# Reading a binder interface, replacement by replacement

The target is a peptidase S24/S26A/S26B/S26C domain-containing protein from Actinomycetota: MRDADDPGAPALRGPLSPILVTGPSMAPTLRHGDAVLVRTGGRPVRPGDVVVAVFRSRPDLLVVKRAVRPQDGGWWLRGDNDLVTDDSRAYGVADVRGRVVARYWPRPGRVTGRPRWI

The starting design is a 70-residue minibinder: HLSPAEEFMKQLKGTGIKLTKKRLKELIEIFKEFVAEGDVNKKFYLETIKELEEMIENGDYAPSDDDENQ

Backbone model:
């Protein structure tokens, strides 16, 4: 519980990291408890990618959001859940740490109405 | 000491997430796509594919229960 502030928790290691999604902001695309693979390297981030990032205004918190547009050398991000506004609308620009490229738990592969993110 | 592929496999197994044969095969297909894209980390993905294929060959995976069609 108190390990949320662990300095190691915000970091991604190596080319690919398994990460657990927490919170409701990406529903229905990703739900709390989904396990995802986050890729560092590969192609640059594009609008529409789901990313793992850190808001500059909240530097100790790693978040999962959708990249909307580049801004100020970082990205403006938005959650897919219209009922939740805890994204760039509240916190401004974020720095991307990696791209979410797959969900593999609890149901691997397919996301309703969307392709696997490449 | 541990290669990046070995480190990834350790992290994946350490999550406690059920790694059925089907999930291992799905991971392999994803990684093959990354290799086909010409990823700079091609060596990592090829090595990790070999690890996953060895797990399948050795029966080193979780049993599938109610959500597998065989």
């Amino acid at each position: 519980m108190r390990d949320a502030d662990d300095p190691g928790a915000p970091a991604l290691r190596g080319p690919l990291s398994p990460i657990l999604v927490t919170g409701p902001s990406m529903a229905p695309t990703l739900r709390h408890g989904d396990a995802v693979l986050v890729r560092t390297g590969g192609r640059p981030v594009r609008p529409g990618d789901v990313v793992v990032a850190v808001f500059r205004s909240r530097p100790d918190l790693l978040v999962v959001k959708r990249a909307v547009r580049p801004q100020d050398g970082g990205w403006w991000l938005r959650g897919d859940n219209d009922l939740v506004t805890d994204d760039s609308r509240a916190y401004g620009v974020a720095d991307v740490r990696g791209r979410v490229v797959a969900r593999y738990w609890p149901r691997p592969g397919r996301v309703t109405g969307r392709p696997r993110w490449i | 000491h541990l290669s990046p592929a070995e480190e990834f496999m350790k992290q994946l197994k350490g999550t406690g997430i059920k790694l059925t044969k089907k999930r291992l095969k799905e991971l392999i297909e994803i990684f093959k796509e990354f290799v086909a894209e010409g990823d700079v980390n091609k060596k990592f993905y090829l090595e990790t594919i070999k690890e996953l294929e060895e797990m399948i060959e050795n029966g080193d995976y979780a049993p599938s229960d109610d959500d597998e069609n065989q």

The site is largely hydrophobic. The target's strands supply L16, P18, L37, V101, Y104 and W105, and its loops add P15, P106 and P108. Target R39 and R110 offer positive charge. The binder meets this surface with three helices and their connecting loops.

All structures and binding outcomes here are computed predictions, not measurements. Each trial modifies the best design so far, called the parent sequence. Residues belong to the binder unless identified as the target's.

## Trial 1: I17T + R23Q

Loop residue I17 touches target A35, Y104 and W105. In helix 2, R23 lies against target W105 and P108 and hydrogen-bonds to the target's P106 backbone. Once both are replaced, the predicted interaction is about as strong as before, and the parent sequence stays. Of their target contacts, T17 keeps W105, while Q23 keeps P108 and the hydrogen bond, which apparently needs no positive charge.

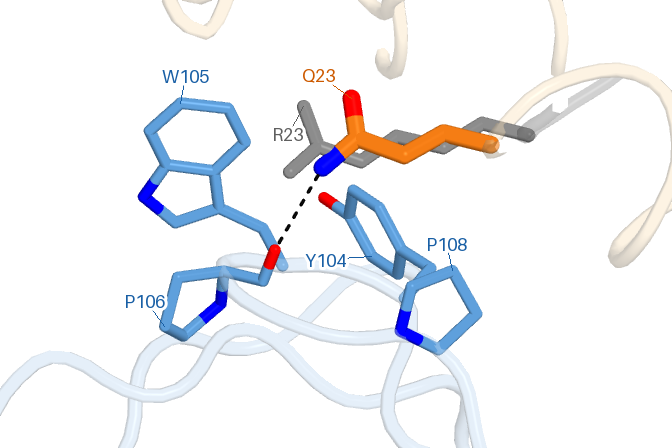
R23Q beside target Y104, W105, P106 and P108, with the old side chain gray, the new one orange and the target blue. These views use one predicted model apiece and draw its polar contacts as dashes; the text goes by what most predictions agree on, which may be fewer bonds.

## Trial 2: I17Y + L27V

I17 again starts against target A35, Y104 and W105, while L27 in helix 2 grazes target L37. I'd call this pair a loser for predicted binding. Y17 reaches target L20 and hydrogen-bonds to the target's G33 backbone, but leaves target Y104, which V27 only brushes. Valine's shorter reach and weaker preference for helices may contribute.

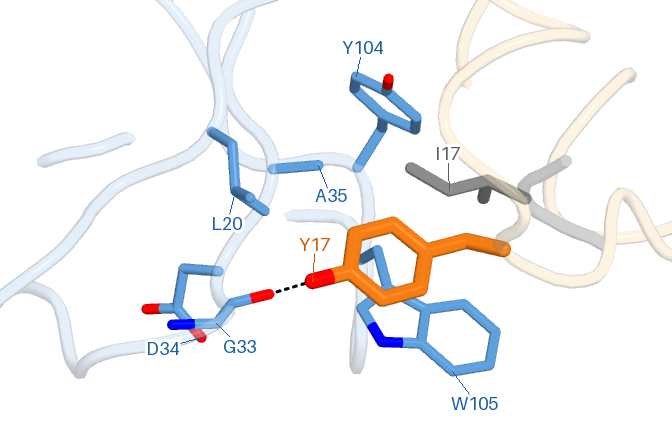
I17Y with target L20, G33, A35, Y104 and W105.

## Trial 3: F8W + F34Q

F8 in helix 1 covers target L16, P18 and L37, and F34 in helix 2 meets target R39 and V101. The computed verdict is an equivalent binder, which is not kept. W8 gives up target L37 but hydrogen-bonds to the target's L16 backbone, and Q34 hydrogen-bonds to target R39. Polar gains may offset lost hydrophobic burial.

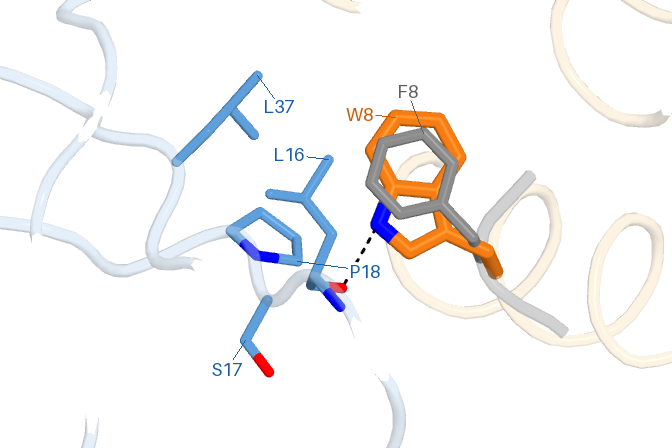
F8W with target L16, S17, P18 and L37.

## Trial 4: E33L + F44V

E33 in helix 2 has no stable partner on the target, while F44 in helix 3 rests on target P15 and L16. Against the parent sequence, predicted binding is a tie, so nothing carries forward. L33 finds no partner either, and V44 retains only target P15, suggesting that the ring is dispensable here.

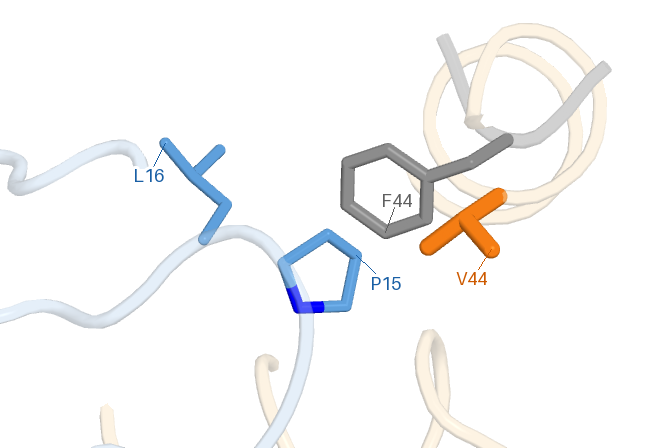
F44V with target P15 and L16.

## Trial 5: T15W + I17L

T15 in helix 1 touches target P18, and I17 touches target A35, Y104 and W105. The change is modelled as affinity-neutral and set aside. W15 spreads across target P18, I19, L20 and A35, while L17 keeps the two target aromatics. A wider footprint need not make a better design.

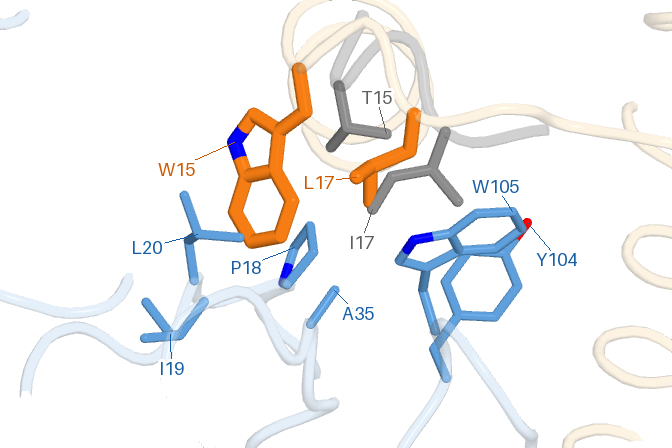
T15W + I17L with target P18, I19, L20, A35, Y104 and W105.

## Trial 6: R23Q + E51K

R23 contacts target W105, P106 and P108, whereas E51 in helix 3 makes no lasting target contact. Once these replacements are made, the predicted interaction is greatly strengthened, and this becomes the parent sequence.

Q23 keeps the hydrogen bond to target P106. L19 now meets target Y104 and W105, L27 gains target Y104, and E37 pairs with target R110 instead of target R39. K51 stays off the interface. Because R23Q only tied in trial 1, either I17T masked its benefit or K51 helps indirectly, perhaps through the binder's charge balance.

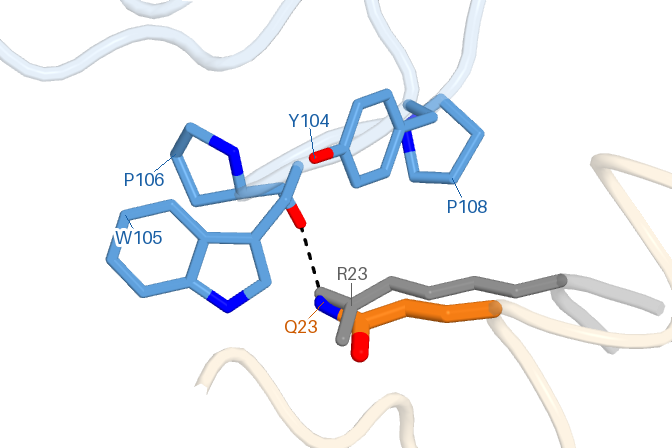
R23Q with target Y104, W105, P106 and P108.

## Trial 7: E37T + F44P

E37 in helix 2 forms a salt bridge with target R110, and F44 covers target P15 and L16. I'd call this a heavy loser for predicted binding. The variant cannot be placed reliably on the target, so its contacts are unknown. Proline lacks the backbone NH that a helix needs and plausibly disrupts helix 3, though removing the acid may also matter.

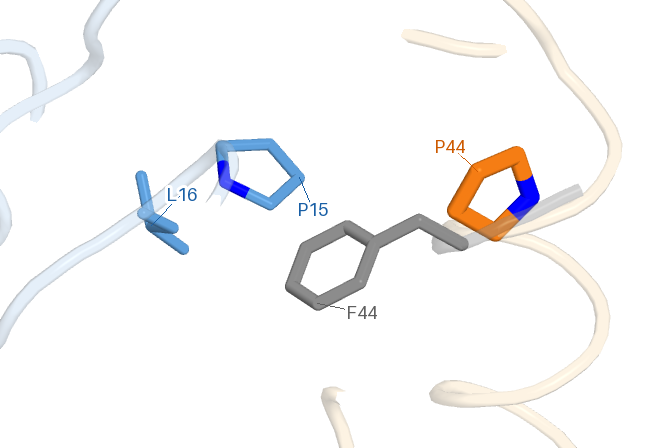
F44P, laid onto the parent sequence's pose, with target P15 and L16.

## Trial 8: Q11D + T15Y

Both helix 1 residues touch target P18, and Q11 also reaches target R13. The computed verdict is a badly impaired binder. D11 loses target R13, Y15 shifts to target I19 and L20, and F34 and E37 let go of target R110. Since position 15 tolerated tryptophan, the short, charged aspartate seems the likelier cause.

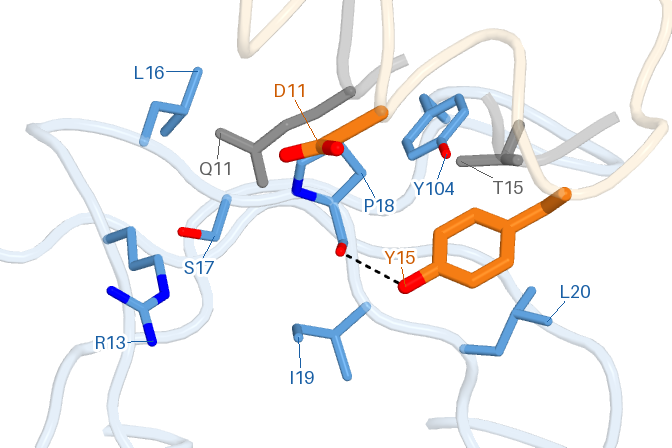
Q11D + T15Y with target R13, P18, I19 and L20.

## Trial 9: Q23S + E26D

Q23 hydrogen-bonds to target P106, and both it and E26 in helix 2 touch target P108. Predicted binding ties with that of the parent sequence, which stays. S23 bonds to the target's Y104 backbone instead, and D26 only skims target P108. Position 23 seems to accept hydrogen-bond donors of different lengths.

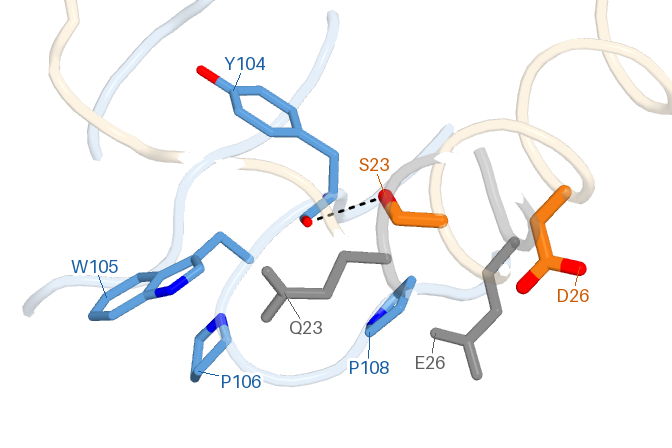
Q23S + E26D with target Y104, P106 and P108.

## Trial 10: F31W + E33Q

In helix 2, F31 sits on target L16 and L37, and E33 now forms a salt bridge with target R110. The change is predicted to reduce affinity sharply. W31 keeps both partners, Q33 trades the salt bridge for a hydrogen bond, and L19 loses target Y104. Crowding by the larger ring, the lost charge pair, or both could be responsible.

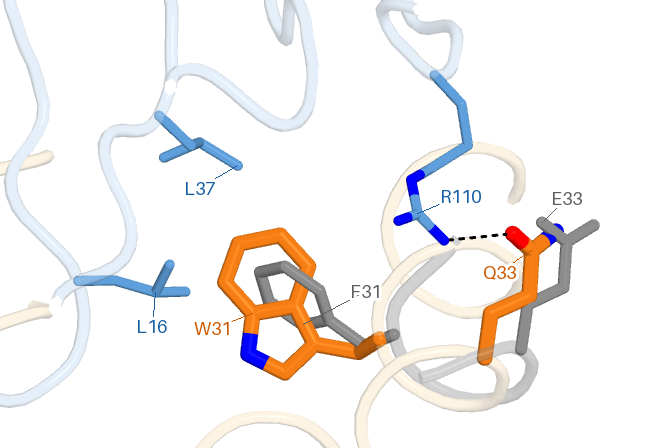
F31W + E33Q with target L16, L37 and R110.

## Trial 11: F34I + T48V

F34 leans on target V101 and R110, while T48 in helix 3 has no consistent target contact. With these replacements, the modelled interaction is strengthened, giving a new parent sequence. I34 only grazes those partners, V48 remains off the interface, and loop residues D39 and V40 gain contacts with target R39. The loop may settle better, or valine may improve the binder's own packing, but neither replacement is tested alone.

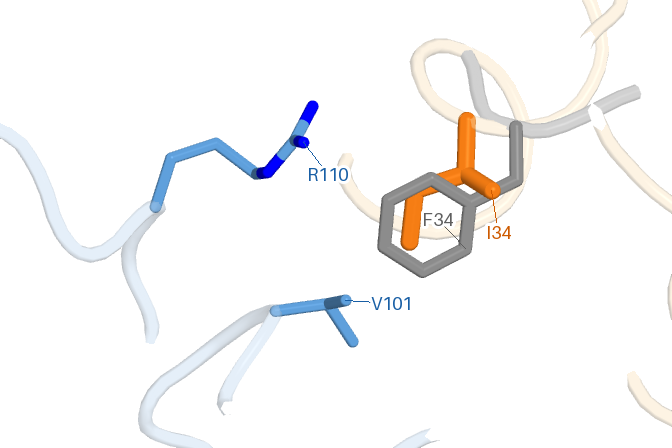
F34I with target V101 and R110.

## Trial 12: E26F + I34F

E26 touches only target P108, and I34 lightly meets target V101 and R110. I'd call this a winner for predicted binding, and it becomes the parent sequence.

F26 spans target A102, Y104, P108 and G109, and the restored F34 meets target L16, R39 and V101. L27 and I30 both gain target L37. A ring probably suits the mostly nonpolar patch facing position 26 better than a carboxylate, which is costly to bury, although F34 may share the credit.

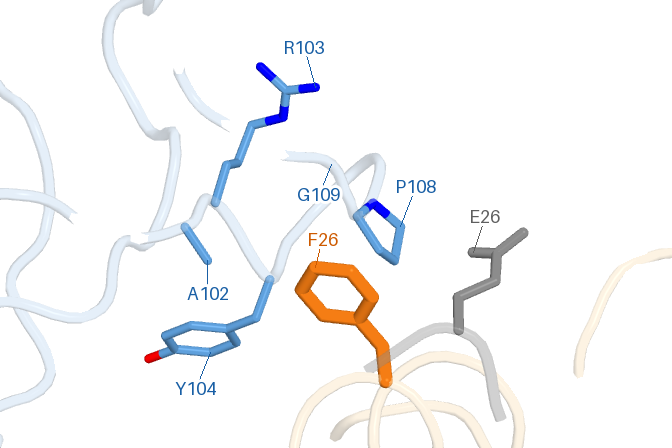
E26F with target A102, Y104, P108 and G109.

## Trial 13: F8L + F44L

F8 covers target L16, P18 and L37, and F44 covers target P15 and L16. The computed verdict is an impaired binder. L8 retains only target P18, and L44 only target P15. Since V44 shed target L16 without evident cost, shrinking position 8 is the more likely problem.

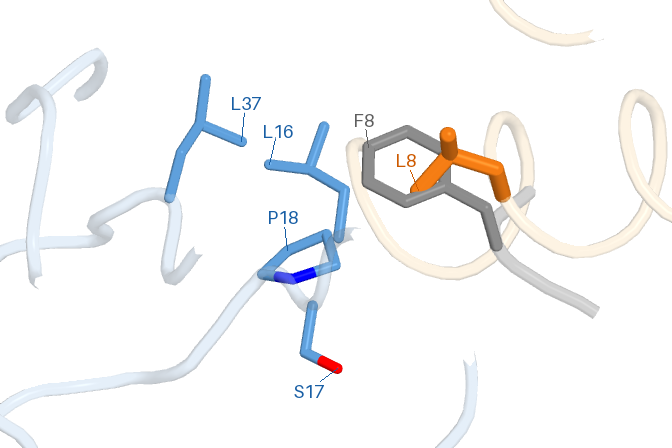
F8L with target L16, P18 and L37.

## Trial 14: F8Y + E37D

F8 again starts on target L16, P18 and L37, and E37 now pairs with target R39. In predicted binding, the advantage goes to the parent sequence by a wide margin. Y8 exchanges target L37 for target S17, while D37 keeps the salt bridge. W8 also lost target L37 yet tied, so contacts alone don't explain the drop. A poorly accommodated hydroxyl or the shorter acid might.

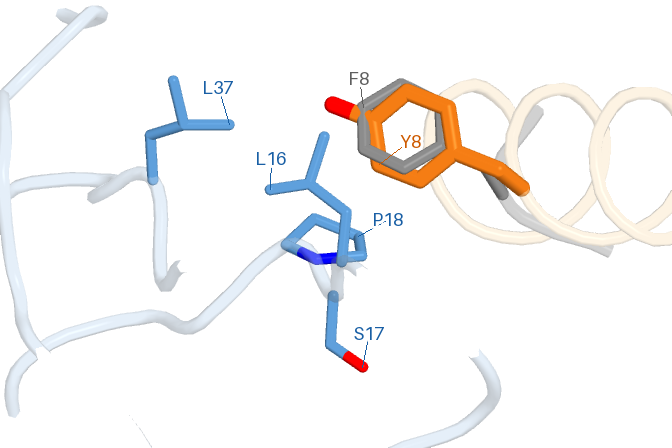
F8Y with target L16, S17, P18 and L37.

## Trial 15: F31S + D39E

F31 touches target L16, and loop residue D39 pairs with target R39. The change is expected to be affinity-neutral and is not adopted. S31 leaves the interface, while E39 preserves the salt bridge. Read alongside trial 10, this hints that position 31 tolerates shrinking better than growing.

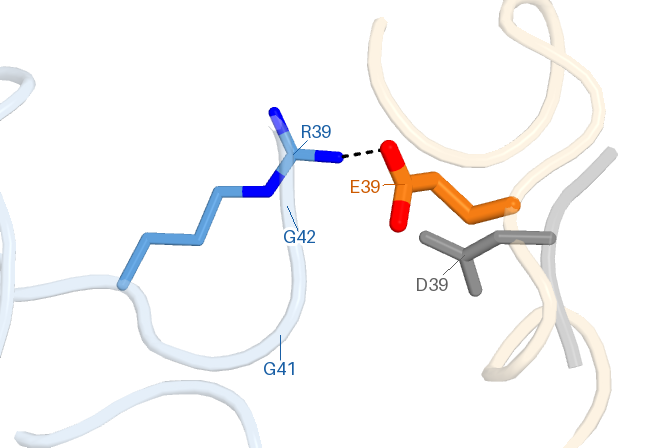
D39E with target R39, G41 and G42.

## Trial 16: L12M + F26N

L12 in helix 1 bridges target P18 and Y104, and F26 covers target A102, Y104, P108 and G109. Once both are replaced, the predicted interaction is undermined. M12 keeps only target Y104, N26 keeps only target P108, and L27 and I30 lose target L37. This reverses several gains of trial 12 and supports a ring at position 26, though M12 may contribute.

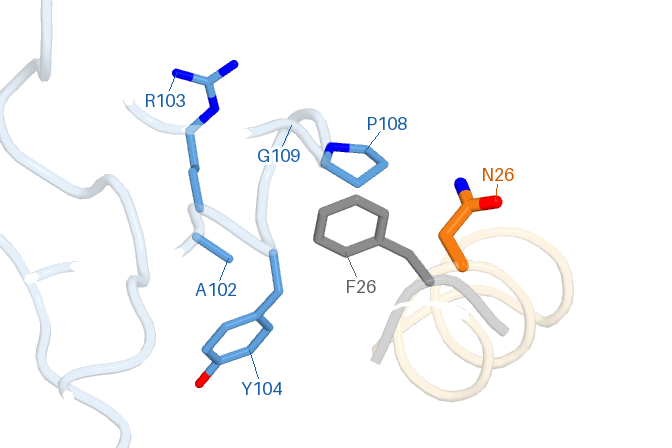
F26N with target A102, Y104, P108 and G109.

## Trial 17: L27T + D39Y

L27 lies against target L37 and Y104, and D39 pairs with target R39. I'd call this a loser for predicted binding, so the parent sequence stands. T27 scarcely reaches its partners, and Y39 has no lasting target contact. Both losses could matter, and the result echoes trial 2, which also put a small, branched residue at position 27.

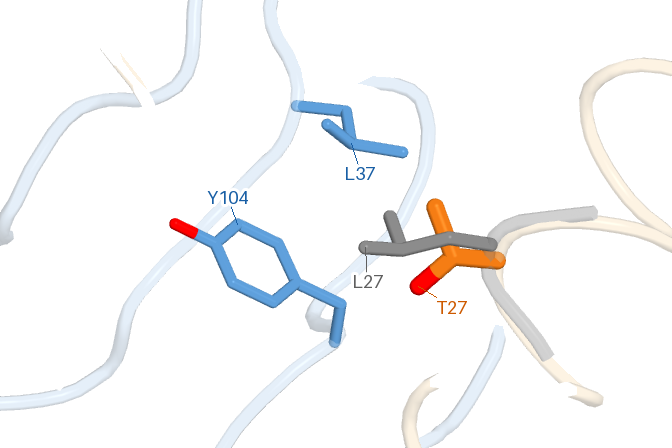
L27T with target L37 and Y104.

## What this target wants

The best design overall comes from trial 12. It carries R23Q + E26F + T48V + E51K and is predicted to bind far better than the start, with a confidently modelled interface.

Its sequence is: HLSPAEEFMKQLKGTGIKLTKKQLKFLIEIFKEFVAEGDVNKKFYLEVIKKLEEMIENGDYAPSDDDENQ

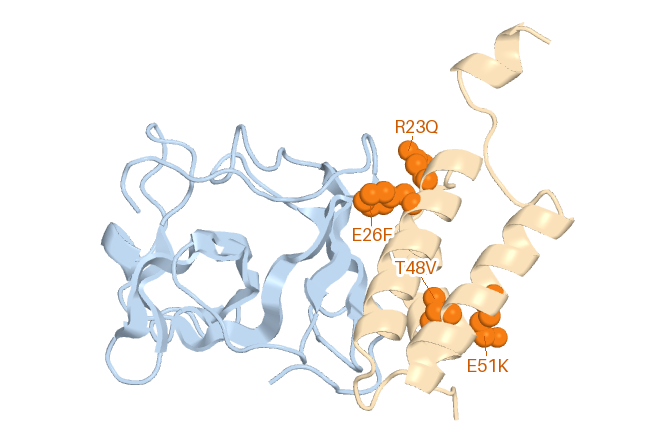
The whole final complex, with the target pale blue, the binder pale orange and side chains that differ from the start as orange spheres.

Because replacements came in pairs, preferences at single positions are inferences. The predictions favor a hydrophobic face: phenylalanine at 8 over target L16, P18 and L37, phenylalanine at 26 beside target Y104 and P108, and leucines at 12, 19 and 27 around target Y104. Around that face, they favor a neutral hydrogen-bond donor at 23, an acid at 33 for target R110, and acids at 37 and 39 for target R39. V48 and K51 accompany gains without steadily touching the target, and positions 31, 34 and 44 each tolerate a smaller residue in some setting.

The predictions disfavor proline in helix 3, leucine or tyrosine at 8, aspartate at 11, asparagine at 26, small branched residues at 27, tryptophan at 31 and losing the acid at 39. Large aromatics at 15 or 17 reach more of the target but bring no predicted gain in the pairs tried.